# Fitting a minibinder to a helical face of a HEPN domain

The surface this binder covers is mostly helical, a mix of nonpolar side chains, small polar groups and charged residues. It belongs to a bacterial HEPN domain-containing protein, and the 73-residue minibinder meets it with its second and third helices and the loop between them. All structures and binding effects described here come from computation, and none has been measured.

Target sequence: MNKNDLESLSAIRFNEAKCLLDNGFYHGAYYLCGYSVECALKACIAKTFQQHEFPNKKIVMDSYTHDLSQLLKIANLHQTLQNDLRSDSSLEINWTVVKDWSEQFRYENNISQAMAEQLRDAVGDQNSGVLKWVKAHW

Starting binder: SAREFMRRLGGNLDRVAALTARPGVSPADRALLRQLDSFIKFRQALVRNGADADIVRDKIGVATRLLSELEAQ

A model of the two together, with the target as the first chain:
């Protein structure tokens, strides 16, 4: 799957998450919402291959993860994000919420409406959403 | 422990309420305080649902630091 496919998939998963949330399917909305960020970070990683660099086996193998913090490091965006968090408190809150999905709750069967809404807002906020931030770097 | 985390989160909600009640709160600070209120309540929900203590502890620290910065203004 190439960079353009991953960019498209990110948008598709987020729109599907919003639809599921609107219809009361909170665990599906929560899962797809976090997965949209995963796809966007993978698009950032795929960008490095399009710059005529030989694929590193370790980078390819490490990219088969759902750990968003690890994907951020593979994309060489960790320090950039840390710098931006210091100047945007809203983004810091939103990234903290997104890390919950990555660290523990991706597979949780009992996701409340409040949990799904909080992740949707953290990912999709038009000013300080995590998805907007990642898209600025793909 | 879950009891300790709920106590800390409750204290942070009291601080949000106190800051929100201040006269002259800017629209930007009001928006951030609303975001913090939702964030803290979400953490309470995570603790009630059995979230790993280490994950919750790190996030309590974020809220506590941001509240201190707002209080210092």
């Amino acid at each position: 799957m190439n960079k353009n496919d991953l960019e498209s998939l990110s948008a598709i998963r987020f729109n599907e998450a919003k639809c599921l949330l609107d219809n009361g399917f909170y665990h599906g909305a929560y899962y797809l919402c976090g997965y949209s960020v995963e796809c966007a970070l993978k698009a950032c990683i795929a960008k490095t291959f399009q710059q005529h660099e030989f694929p590193n086996k370790k980078i390819v193998m490490d990219s088969y993860t759902h750990d968003l913090s690890q994907l951020l490091k593979i994309a060489n965006l960790h320090q950039t994000l840390q710098n931006d968090l210091r100047s945007d408190s809203s983004l810091e809150i939103n990234w903290t919420v997104v890390k919950d999905w990555s660290e523990q709750f991706r597979y949780e069967n009992n996701i409340s409406q409040a949990m799904a809404e909080q992740l949707r807002d953290a990912v999709g906020d038009q000013n300080s959403g995590v998805l907007k931030w990642v898209k600025a770097h793909w | 422990s879950a009891r300790e985390f709920m106590r800390r989160l409750g204290g942070n909600l009291d601080r949000v309420a106190a800051l929100t009640a201040r006269p002259g709160v800017s629209p930007a600070d009001r928006a951030l305080l609303r975001q913090l209120d939702s964030f803290i309540k979400f953490r309470q929900a995570l603790v009630r649902n059995g979230a790993d203590a280490d994950i919750v502890r790190d996030k309590i620290g974020v809220a506590t630091r941001l509240l201190s910065e707002l209080e210092a203004q």

Each candidate is compared with the parent sequence, the best design up to that point. Mutations always refer to the binder.

## Helix 3 and the target's charged residues

The first candidate carries D58N, and predicted affinity is essentially unchanged. Neither aspartate nor asparagine makes a lasting target contact from this helix 3 position, so removing the charge appears to matter little. The parent sequence stays as it is.

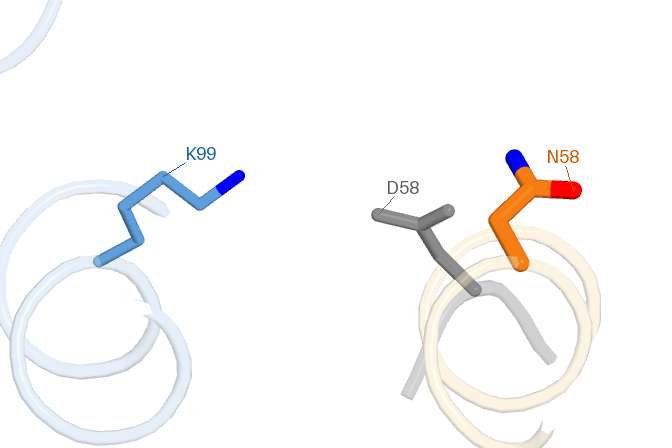
D58N near target K99, with the old side chain in gray, the new one in orange and the target in blue. Throughout, dashed lines are the polar contacts of just the one model drawn; the discussion ignores those that don't recur across predictions.

Combining L36F with R65K has a strongly negative predicted effect. In the parent sequence, L36 rests against target I93 and R65 forms a salt bridge with target E92. The candidate cannot be placed reliably, so its contacts are unknown. Phenylalanine may be too bulky, or the shorter lysine may pair less well with the glutamate.

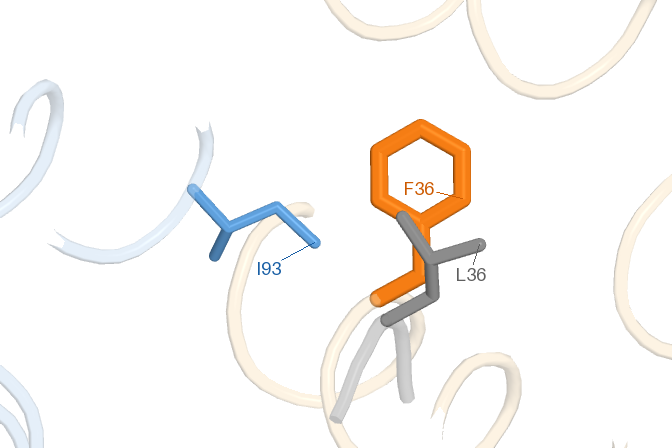
L36F beside target I93.

With F42V, A51E and R65L, predicted affinity is much lower, and the binding arrangement is again uncertain. Originally, binder F42 covers target M115 and Q118, while binder A51 touches target F105. The mutations shrink an aromatic side chain, put a charge at a nonpolar contact and remove the partner of target E92. Any of these could contribute.

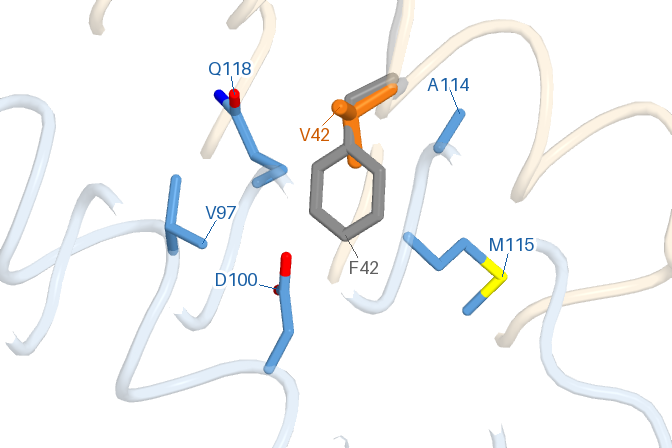
F42V, overlaid on the parent's pose, among target V97, M115 and Q118.

Q35R together with K59H also gives much lower predicted affinity. Binder Q35 hydrogen bonds to target S90 and N94 and lies against I93, whereas arginine pairs with target D125 instead. At binder position 59, histidine still touches target T96, but salt bridges to D100 and E103 give way to a hydrogen bond with D100. A mostly neutral histidine is plausibly a poorer match for this acidic patch.

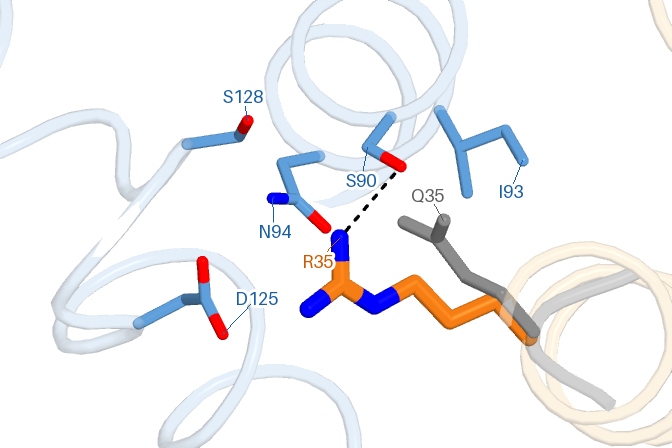
Q35R with target S90, I93, N94 and D125.

## Where helices 2 and 3 meet the nonpolar patch

For S38Y plus F39Y, the predicted effect is large and negative. Binder Y39 keeps the phenylalanine's contacts with target I93, T96 and V97, and binder Y38 adds packing and a hydrogen bond at target Q118, which serine only grazes. The contacts alone do not explain the drop, though burying the hydroxyl of Y39 could be costly.

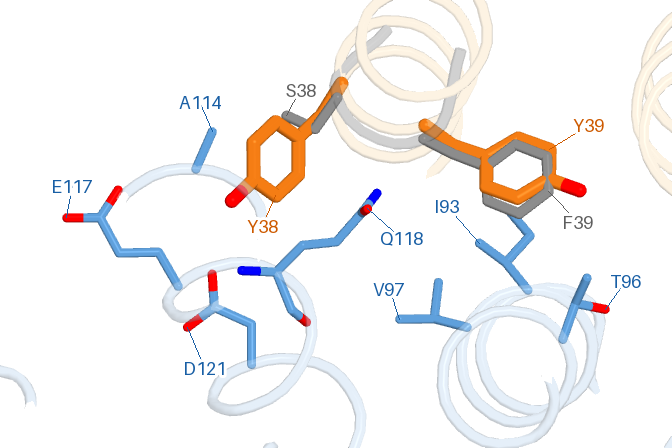
F39Y and S38Y with target I93, T96, V97 and Q118.

The next candidate combines L36I, F42Y and R65H, and its predicted affinity is far lower. Tyrosine retains the contacts with target M115 and Q118 and also reaches V97. However, isoleucine hardly meets target I93, and histidine loses the salt bridge to target E92. That lost charge pair is a reasonable suspect, although it is not tested alone.

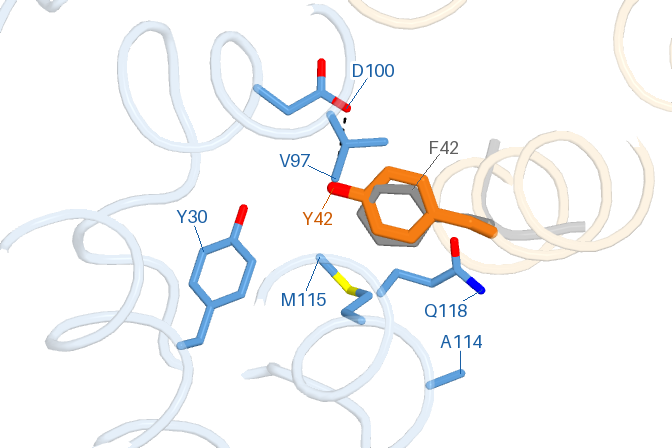
F42Y among target Y30, V97, M115 and Q118.

S1M, I55S and D58Y together lower predicted affinity. Binder position 1 has no stable target contact either way. Serine replaces the isoleucine's packing against target E103 and Q104 with a hydrogen bond to E103, and tyrosine gains one to target K99. These polar bonds may not repay the lost packing.

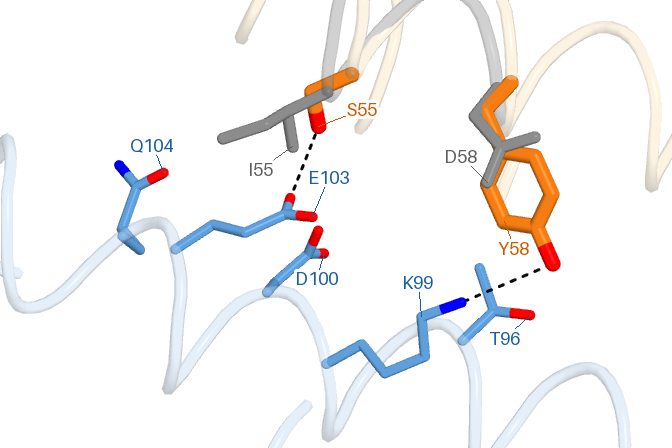
I55S and D58Y near target K99, E103 and Q104.

Predicted affinity is much lower with S38H, V62H and R65N. The parent's V62 and R65 both engage target E92, by packing and by charge respectively, while its S38 skims target Q118. Asparagine cannot preserve the salt bridge, but with no dependable model of this complex, the cause remains open.

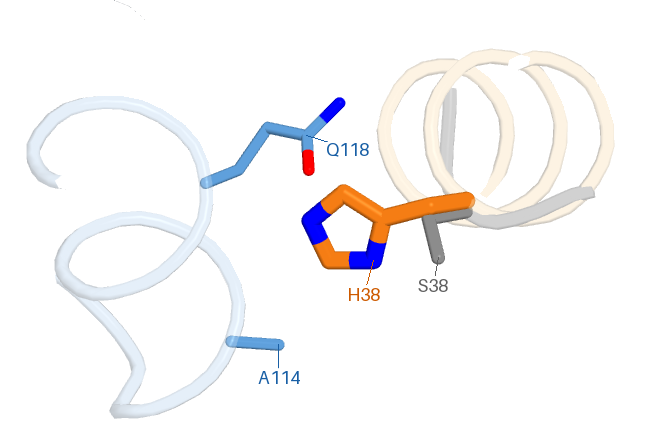
S38H, overlaid on the parent's pose, beside target A114 and Q118.

Pairing V62I with L66Y produces a strongly negative predicted effect. Binder position 62 shifts its contact from target E92 to T96. Tyrosine keeps the leucine's contact with target I93, extends to S89 and E92, and hydrogen bonds to E92. The added contacts do not account for the result, though two larger side chains might crowd this end of helix 3. The starting binder is still the parent sequence.

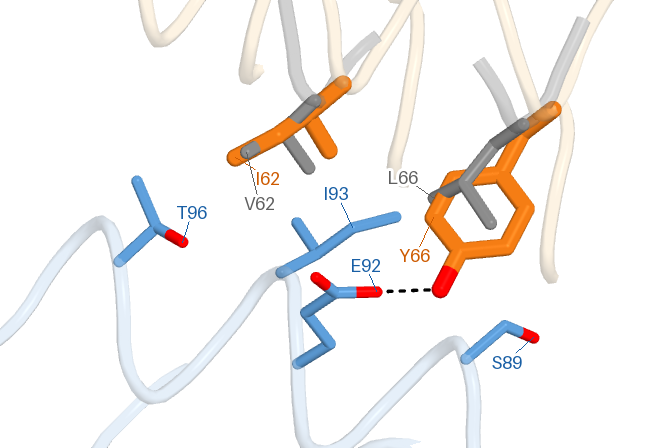
L66Y and V62I against target S89, E92, I93 and T96.

## Helix 2 and the connecting loop

With N49M, D52K and D58N, predicted affinity is higher. At the end of helix 2, N49 only brushes target N110 and M115, whereas the flexible, nonpolar methionine settles against target F105, E108 and M115. In the binder's loop, K52 turns a marginal contact with target Q104 into packing and a backbone hydrogen bond. D58N makes no difference alone, so the gain probably comes from one or both of the others. All three enter the parent sequence.

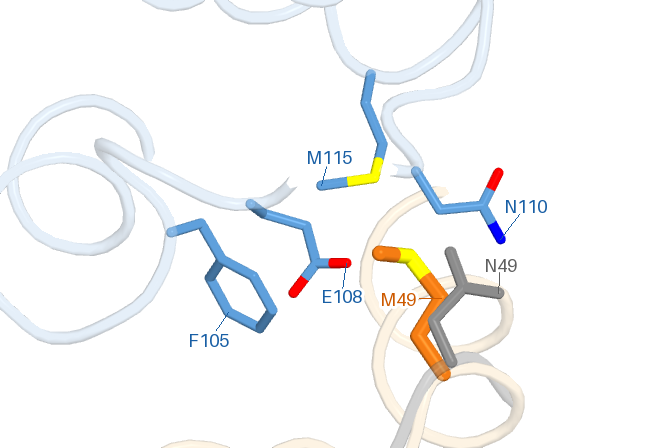
N49M with target F105, E108, N110 and M115.

S38P on its own has a positive predicted effect and is carried forward. The contacts offer no clear reason: a backbone hydrogen bond to target Q118, present in the current parent, dwindles to a light touch, and binder L46 leaves target M115. Proline often bends a helix, so it may alter how helix 2 sits.

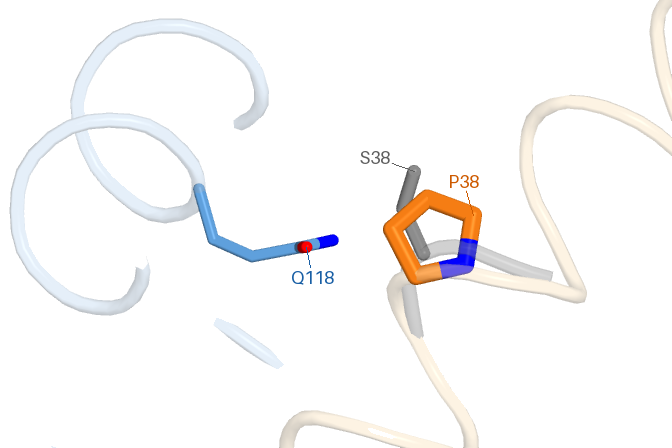
S38P next to target Q118.

Adding L32R and R43I gives higher predicted affinity, and both join the parent sequence. Arginine hydrogen bonds to target S89, where leucine simply packs. Isoleucine gives up a salt bridge to target D100 and finds no stable replacement.

Nearby contacts also rearrange. Binder L46, M49 and A51 leave target F105, while binder A45 meets target M115, binder L46 meets target Q104, and binder K52 pairs with target E103. The benefit may lie in this adjusted fit, but it cannot be assigned to either mutation.

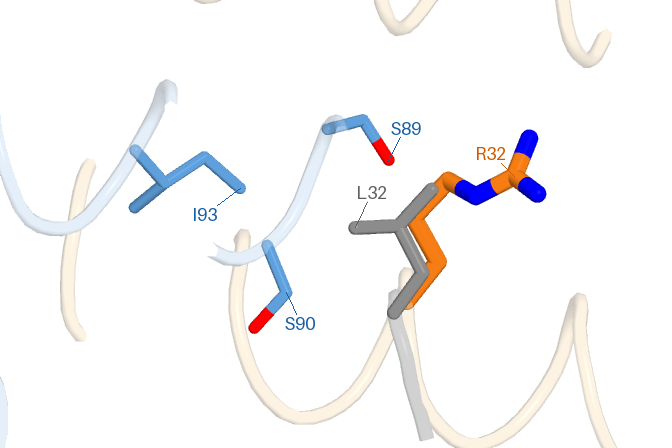
L32R near target S89, S90 and I93.

P38G with N58D leaves predicted affinity about level, so neither is kept. Glycine, like proline, makes little contact with target Q118. Binder N58, which by now hydrogen bonds to target K99, becomes an aspartate that forms a salt bridge there. Competition from water may leave the charge pair little advantage.

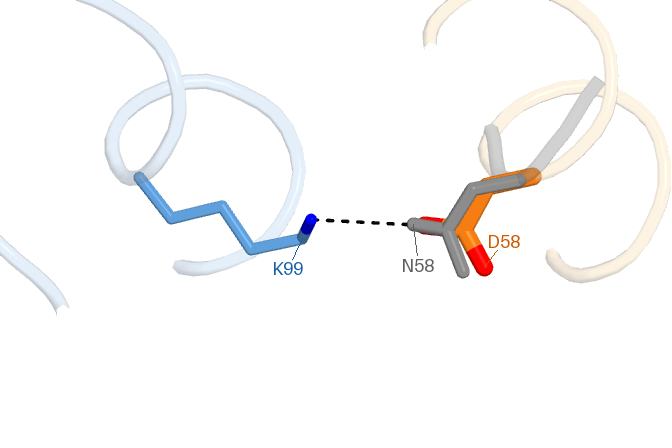
N58D beside target K99.

## Side chains around the rim

The predicted effect of M49V, K52W and R65I is strongly negative. Valine no longer reaches target M115. Tryptophan trades the salt bridge with target E103 for glancing contacts with E103 and Y107, and isoleucine abandons target E92. Every candidate that replaces binder R65 fares much worse, which suggests that its salt bridge matters, although other mutations always accompany the change.

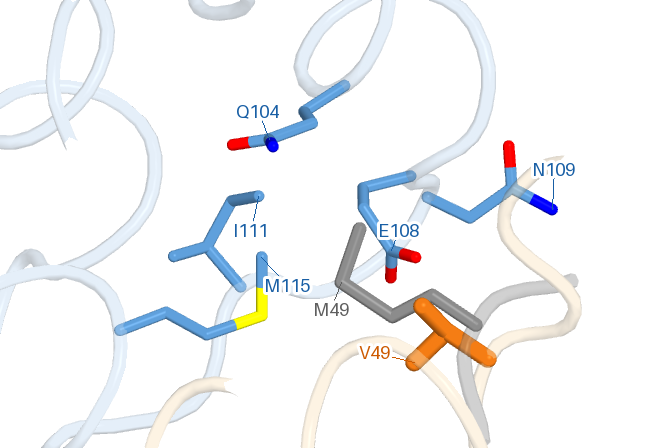
M49V among target Q104, E108, I111 and M115.

Q35L makes no appreciable difference to predicted affinity and is not adopted. Leucine loses the hydrogen bonds to target S90 and N94 but still lies against S90 and I93. Packing may therefore be enough here, which would fit the earlier Q35R candidate, where that packing disappears.

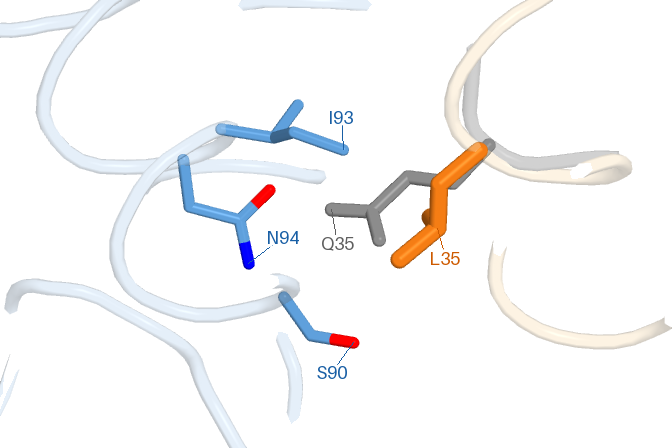
Q35L with target S90, I93 and N94.

For L36V, M49N and K52L, the predicted effect is roughly neutral, and the parent sequence stands. Valine scarcely reaches target I93. Asparagine exchanges the contact with target M115 for packing on E108 and a hydrogen bond to the N110 backbone, while leucine rests against target E103 without a salt bridge. These binder positions seem adaptable, unless gains and losses are cancelling.

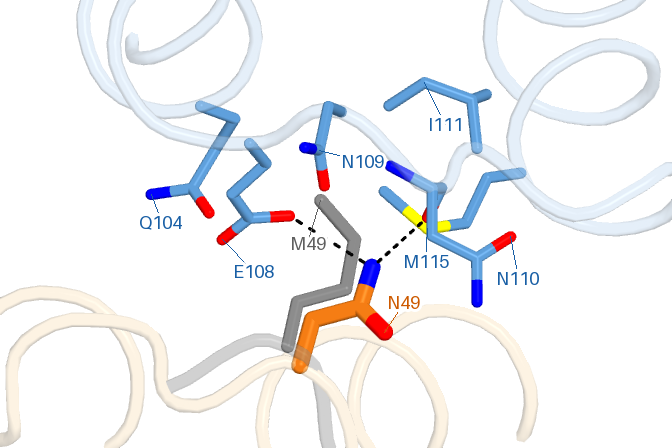
M49N near target E108, N110 and M115.

A candidate with P38V, R48V and V62M has lower predicted affinity and is set aside. Binder V38 gains packing against target Q118, and binder position 48 has no lasting contact either way. Methionine adds target I93 to the valine's contacts with E92 and T96, but binder L36 loses target I93 and binder N58 loses its bond to target K99. The longer side chain may be displacing its neighbors.

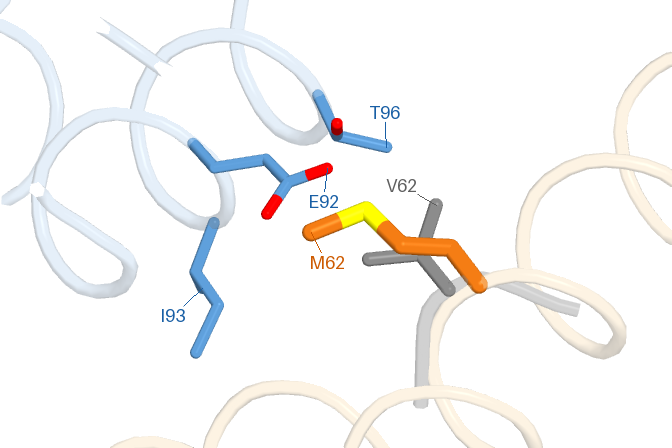
V62M against target E92, I93 and T96.

## The interface as a whole

The best design overall carries L32R, S38P, R43I, N49M, D52K and D58N. Its predicted affinity is much higher than the starting binder's, and its interface is modelled with confidence.

Final binder: SAREFMRRLGGNLDRVAALTARPGVSPADRARLRQLDPFIKFIQALVRMGAKADIVRNKIGVATRLLSELEAQ

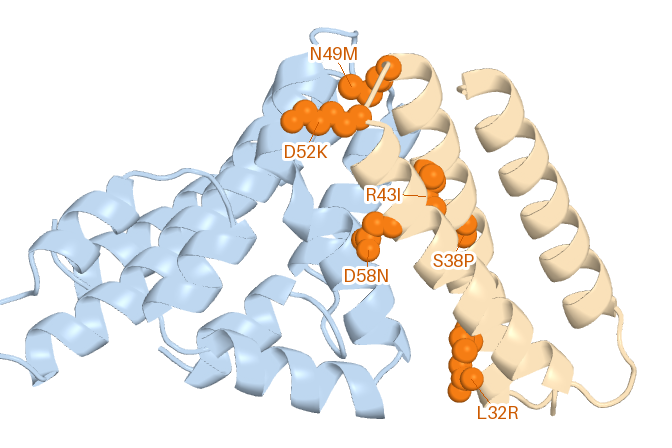
The final complex, with the target in pale blue, the binder in pale orange and side chains that differ from the start as orange spheres.

The predictions favor a binder with a closely fitted nonpolar center. Binder F39 covers target I93, T96 and V97, binder F42 covers target V97, M115 and Q118, and aliphatic side chains at binder positions 36, 62 and 66 fill in alongside. Positive charges face the target's acids, with binder R65 at target E92 and binder K59 at target D100. The support for these choices comes from combined mutations, so their individual weights are uncertain.

The rim allows more freedom. Binder position 35 accepts glutamine or leucine, and positions 49 and 52 do well with methionine and lysine but tolerate alternatives that stay in contact. Proline is preferred over serine at binder position 38, and R32 and I43 are favored as a pair. The predictions argue against replacing binder R65 or K59, enlarging the central side chains, or accepting an extra hydrogen bond at the expense of an existing fit.